Biochemist: The target is a c-type cytochrome from Elioraea sp., with this sequence: MRLGLAGAAALAAALFCARAEAAPERADLCVACHGERGISARENVPSLAGQPETFLALQMILFRERIRKVEAMNVVMDGIADAEIETLARWYAGLPPPPPSPVREPERVARGRALSAAHRCGVCHRPDYSGQNQVPRLAGQREDYLLRAMLDYRAGTRQGTDTTMQGVLHGLSPSDLGDLAHYLATVR

The starting minibinder is: NKQKEIEKRILFPFLEIMVISMKIMIKDYEEDGGKESKEEFIRRLGRLPRALMRLFLKQYRDYKNS

Structural biologist: All structures here are computed, and each mutation's effect is inferred from those predictions rather than measured.

Biochemist: Does the binder variant F14->L/R54->H/L55->F bind more poorly than the starting design?

Structural biologist: Yes, it is predicted to be much worse, with no reliable placement on the target. On the binder's second helix, R54 made a salt bridge to target D82, and L55 sat against target T54, A57 and L58. Binder F14 only grazed target T54. A rigid phenylalanine may crowd the L55 site, though the mutations can't be separated.

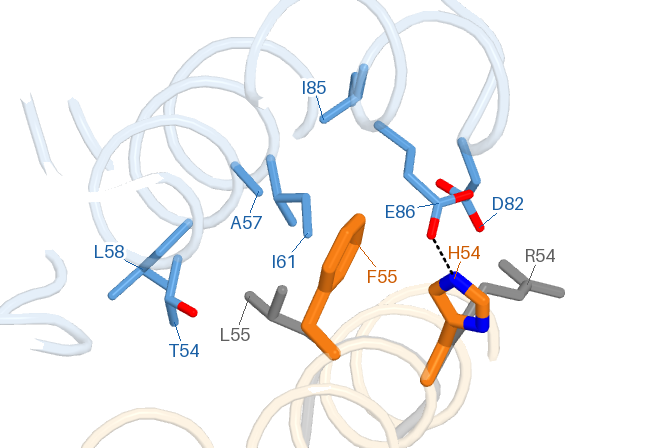
Binder L55->F and R54->H near target T54, A57, L58 and D82, with old side chains gray, new ones orange and target residues blue. Only one of the repeated predictions is pictured each time, with dashes for its possible hydrogen bonds; a bond that most other predictions lack is treated as absent in the text.

Biochemist: What happens to binding with P13->Q/I24->Y/L48->K?

Structural biologist: Predicted binding deteriorates sharply, and the binder's position becomes uncertain. Binder I24, on the first helix, lay against target I67, while L48 brushed target I61 and E65, and P13 brushed target Q134. A bulky ring and a new charge may disrupt the hydrophobic fit.

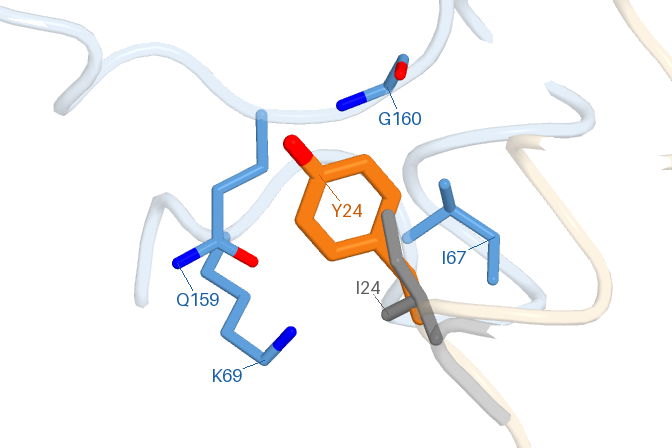
Binder I24->Y, overlaid on the parent's pose, near target I67 and K69.

Biochemist: What does K8->M/D28->N/R54->M/Y60->L do?

Structural biologist: It strengthens predicted binding and becomes the parent. Binder D28 had a salt bridge to target K69; the neutral N28 hydrogen-bonds to both K69 and the backbone of target R66. Binder R44 also gains a salt bridge to target E65. Positions 8 and 60 make no lasting contact, and M54 gives up the bridge to target D82, so that bridge looks dispensable. The amide may help, but it isn't tested alone.

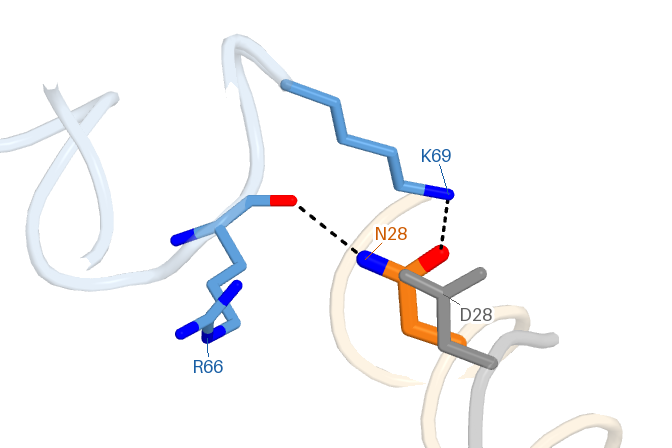
Binder D28->N beside target R66 and K69.

Biochemist: Is binding preserved in E16->A/S21->D/R44->V?

Structural biologist: No, it's greatly reduced in the prediction, with no dependable pose. Valine can't reproduce binder R44's bonds to target E65, and alanine shortens binder E16, which touched target D162 despite their like charges. Binder D21 would put a charge near target L62 and I67, where burying it could be costly.

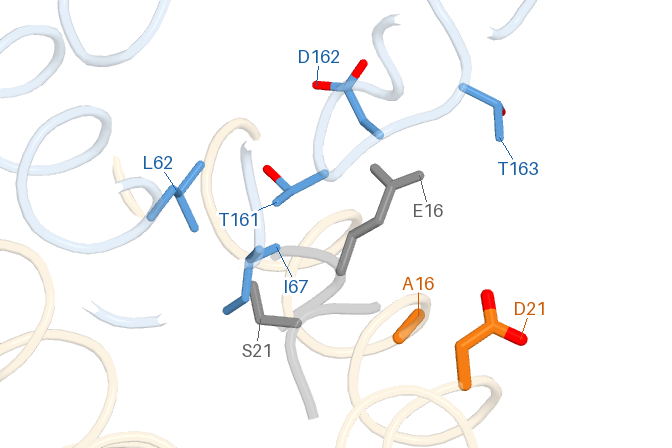
Binder S21->D and E16->A, overlaid on the parent's pose, near target L62, I67 and D162.

Biochemist: Any binding penalty from E16->H/I17->N/R44->H?

Structural biologist: Yes, a large predicted penalty, and no trustworthy complex. Binder I17 rested on target L58 and T161, a contact poorly suited to polar asparagine. Binder E16 changes again, and histidine, shorter than arginine and mostly neutral, is unlikely to keep R44's bridge to target E65.

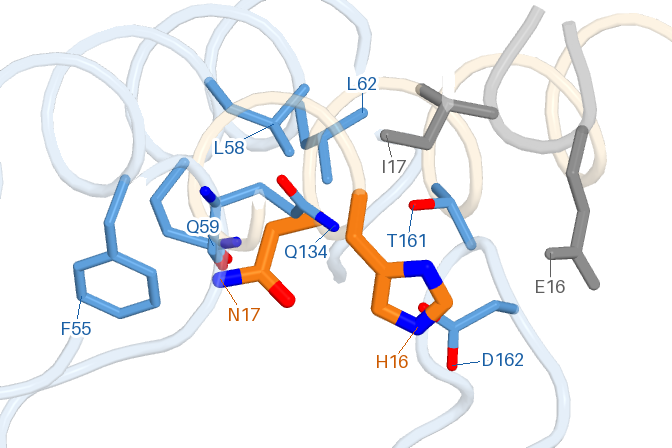
Binder I17->N and E16->H, overlaid on the parent's pose, near target L58, T161 and D162.

Biochemist: Any benefit from I42->R/Q59->R?

Structural biologist: No predicted benefit or harm, so the parent stays. Binder R59 touches target N133 as glutamine did and adds a hydrogen bond, which may be worth little if water competes for it. Binder position 42 has no persistent target contact either way.

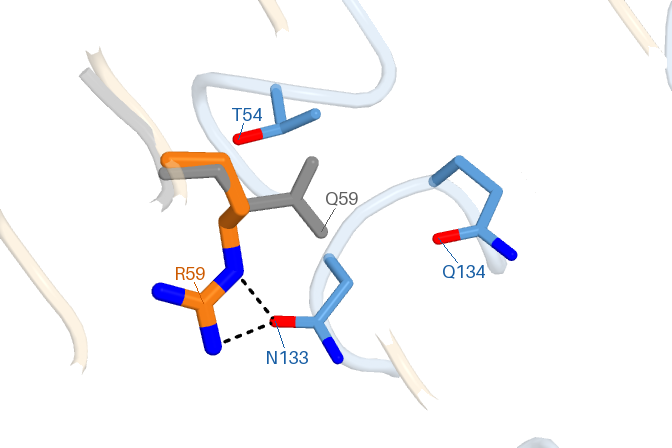
Binder Q59->R near target N133 and Q134.

Biochemist: My colleague thinks F14->W/D32->S binds more poorly than the parent. Is that so?

Structural biologist: No, it's predicted to bind more strongly, and both mutations carry forward. Binder F14 had no stable contact, whereas the larger W14 reaches target T54. Binder position 32 stays off the interface, and R44 shifts its backbone hydrogen bond from target E65 to R64. The indole's reach is a plausible explanation, though removing the charge at 32 could also contribute.

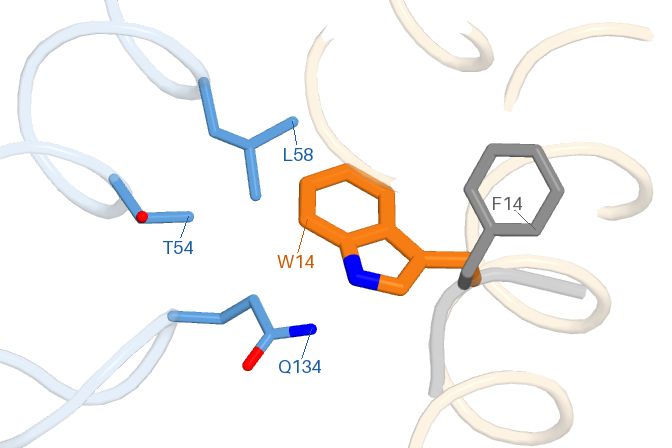
Binder F14->W near target T54, L58 and Q134.

Biochemist: What happens when the binder carries I17->N/I24->Q/R47->K/L48->Y?

Structural biologist: Binding probably deteriorates a great deal. Binder N17 hydrogen-bonds to target Q134 and T161 but leaves L58. Binder K47 loses arginine's contact with target R64 and its bridge to E65. Binder Q24 still touches target I67, and Y48 spreads from target E65 onto I61 and I67. The new contacts apparently don't repay the lost hydrophobic surface and salt bridge.

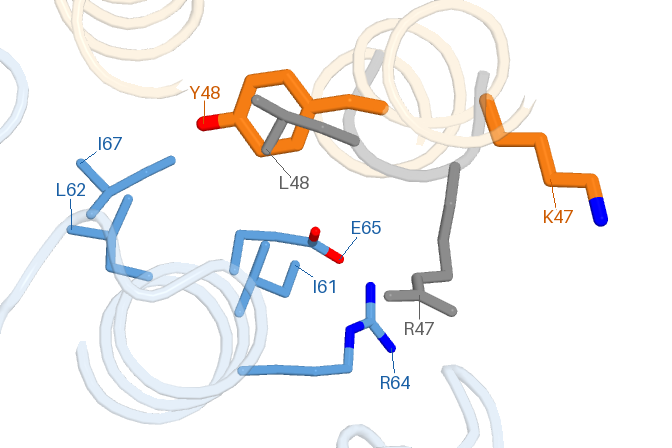
Binder L48->Y and R47->K near target I61, R64, E65 and I67.

Biochemist: What does S21->Q/M25->Y/L48->Y do?

Structural biologist: It severely weakens predicted binding, leaving the pose unresolved. Binder S21 and M25 touched target I67, and M25 and L48 touched target E65. Enlarging all these side chains may overfill the space around that stretch.

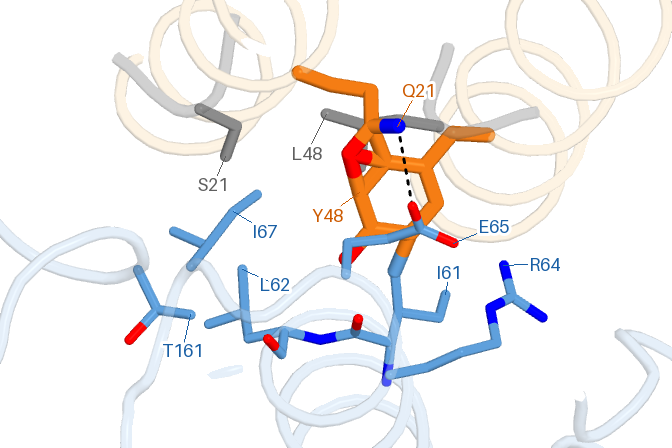
Binder L48->Y and S21->Q near target I61, L62, E65 and I67.

Biochemist: Is binding preserved in I20->N/S37->T?

Structural biologist: Yes, essentially preserved in the prediction, and the parent is kept. Binder N20 touches target T161 as isoleucine did and hydrogen-bonds to its backbone, so this site seems to accept a polar group. Position 37, in the binder's loop, makes no regular contact.

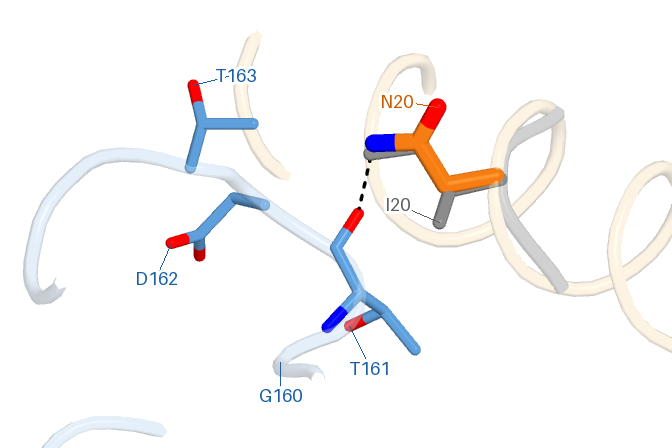
Binder I20->N beside target T161 and D162.

Biochemist: Any penalty from S21->G/I24->F/L55->S?

Structural biologist: Yes, a heavy predicted one, with no convincing docking. Binder L55 covered target A57, L58 and I61, a hydrophobic patch that serine is too small and polar to fill. Beside target I67, binder G21 may loosen the helix and F24 may be too bulky.

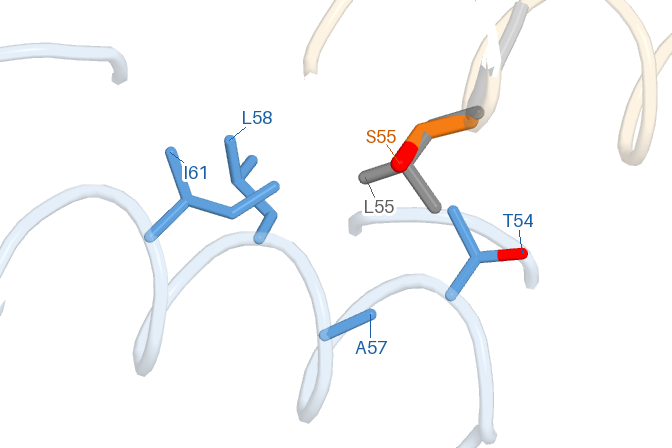
Binder L55->S facing target T54, A57, L58 and I61.

Biochemist: Any benefit from I20->F/R47->Q/L48->G/L55->M?

Structural biologist: None; it's predicted to be a serious liability. Binder Q47 keeps touching target R64 but loses the bridge to E65, which G48 now scarcely reaches. Binder F20 moves from target T161 to I67 and Q159. Binder M55 keeps leucine's contacts and adds target T54, so I suspect the losses around E65 more.

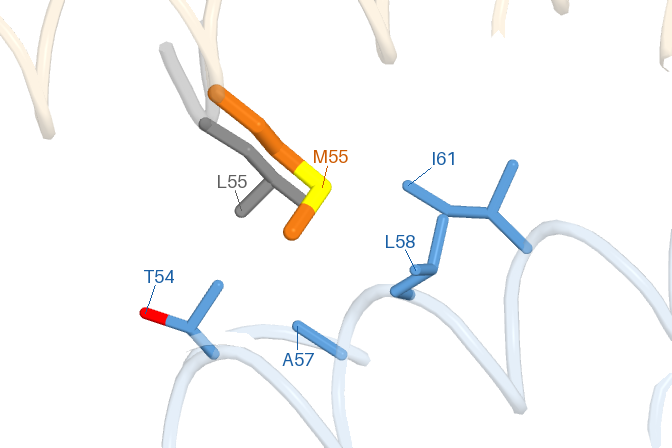
Binder L55->M against target T54, A57, L58 and I61.

Biochemist: Would you expect L48->K/Q59->E to bind more poorly than the parent?

Structural biologist: Yes, far more poorly in the prediction, with no credible pose. Lysine might seem a good partner for target E65, which binder L48 touched, but target I61 and I67 are also nearby and may make a charge unwelcome. Binder E59 adds another charge where glutamine met target N133, so either mutation could be responsible.

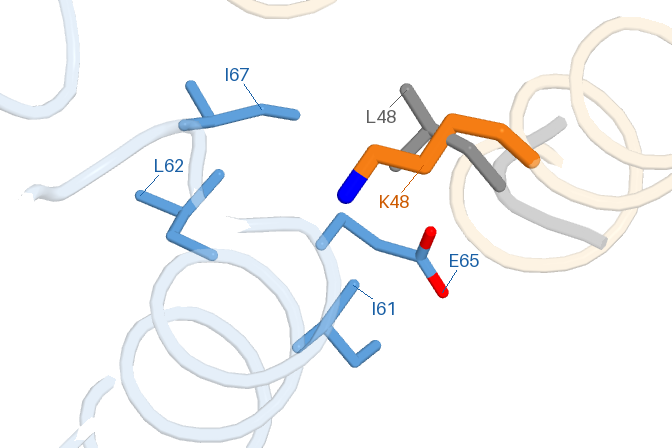
Binder L48->K near target I61, L62, E65 and I67.

Biochemist: What happens with P13->F/L55->A/K58->R?

Structural biologist: Predicted binding falls steeply. Binder F13 makes fuller contact with target Q134 than proline did. Binder K58 only skimmed target E53, while R58 bridges to E53 and E86, albeit near positive R90. But binder A55 leaves target A57 and L58 and hardly reaches I61. Surface salt bridges probably can't make up for that hydrophobic packing.

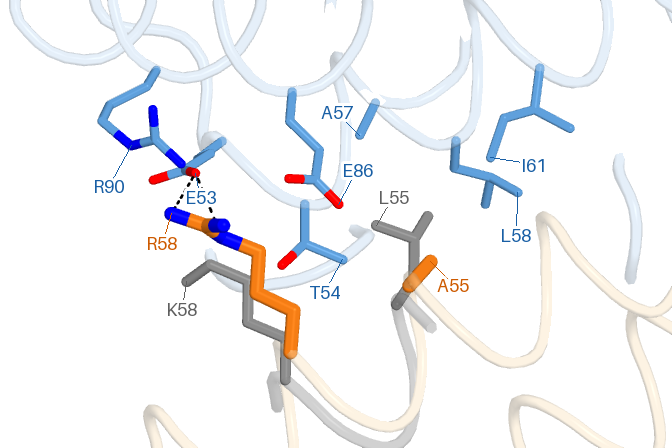
Binder L55->A and K58->R near target E53, A57, L58, I61 and E86.

Biochemist: What does W14->Q/S21->M/I24->W/R44->H do?

Structural biologist: It weakens predicted binding drastically, and no clear pose emerges. The binder loses the indole that met target T54 and the arginine that held target R64's backbone and E65. Binder positions 21 and 24 also grow beside target I67. Any of these could contribute.

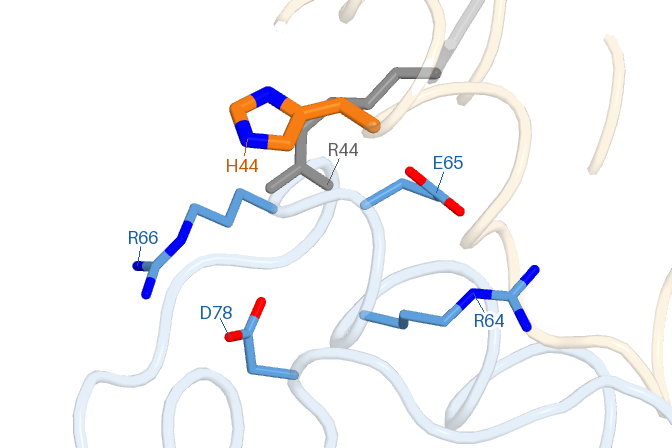
Binder R44->H, overlaid on the parent's pose, near target R64, E65 and R66.

Biochemist: Is binding preserved in P13->I/I20->N/M25->L?

Structural biologist: Preserved and improved, by prediction, so this is the new parent. Binder I13 sits against target Q134, which proline only grazed, and restores a backbone NH that may steady the helix. Binder N20 trades packing on target T161 for a bond to its backbone, and L25 keeps target I67 while releasing E65. Since I20->N appeared earlier without a gain, the other mutations may matter more.

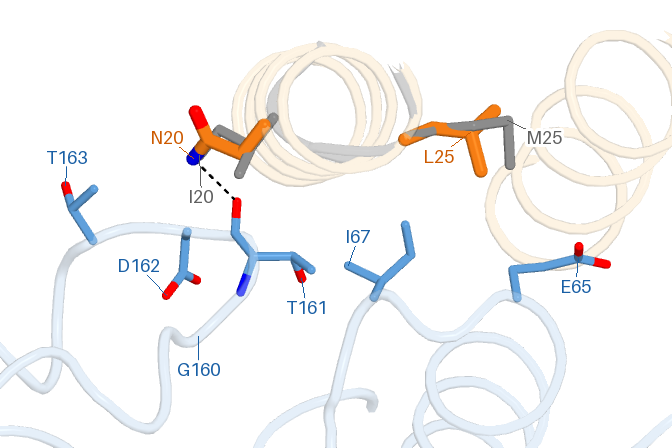
Binder I20->N and M25->L near target E65, I67 and T161.

Biochemist: Any penalty from I13->Y/A51->V/L52->V/K58->S?

Structural biologist: Yes, a large one is predicted. Binder Y13 keeps target Q134 and adds D162, while V52 and S58 lose only marginal contacts. Binder V51 still touches target I61, but L55 loses target A57 and I61, and L48 loses target E65. Valine's extra bulk at 51 may push the second helix away.

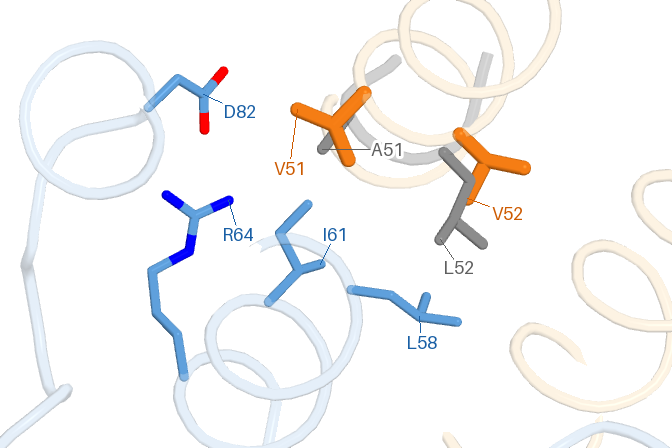
Binder A51->V and L52->V near target L58 and I61.

Biochemist: Any benefit from I13->T/N20->I?

Structural biologist: No benefit and no harm predicted, so the parent stands. Binder T13 only brushes target Q134. Binder I20 exchanges the backbone bond for packing against target T161 and D162, and E16 loses a hydrogen bond to target T163. Either packing or hydrogen bonding appears to serve at position 20.

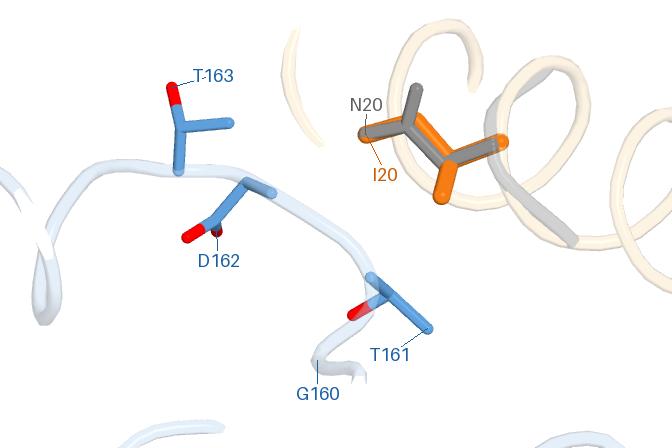
Binder N20->I beside target T161, D162 and T163.

Biochemist: Which design is best overall?

Structural biologist: The one made by P13->I/I20->N/M25->L, which also inherits K8->M/D28->N/R54->M/Y60->L and F14->W/D32->S. It is predicted to bind far better than the start, with a confidently modelled interface. Its sequence is: NKQKEIEMRILFIWLEIMVNSMKILIKNYEESGGKESKEEFIRRLGRLPRALMMLFLKQLRDYKNS

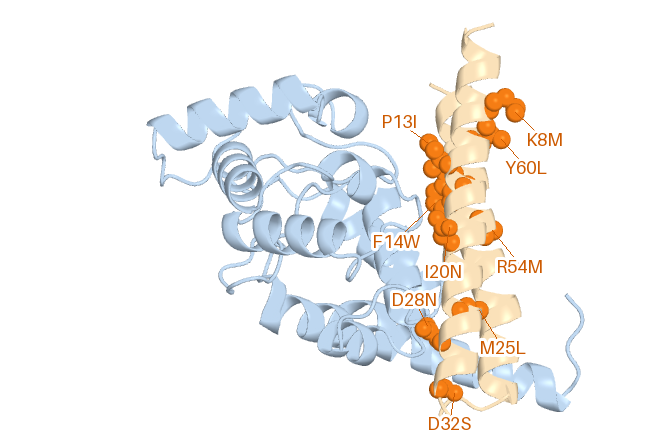
The final complex, with the target pale blue, the binder pale orange and side chains that differ from the start as orange spheres.

Biochemist: So what does this target want from a binder?

Structural biologist: The predictions favor a snug hydrophobic center, although the mutations came in groups and individual roles are inferred. Binder L55 and a small A51 cover the target's A57, L58 and I61 patch, with I17 and W14 also meeting L58. Binder I24, L25 and L48 supply medium-sized aliphatic side chains around target I67, with a small serine nearby at 21.

Around that center, they favor binder R44 and R47 at target E65, N28 at the target's R66 backbone and K69, and E16 at target T163. Binder position 13 accepts isoleucine or threonine, 20 isoleucine or asparagine, and 59 glutamine or arginine.

They argue against shrinking binder L55, placing aromatics at 24, making 17 polar, or replacing S21, L48 or those two arginines. Added polar contacts don't appear to rescue a design that gives up the central packing.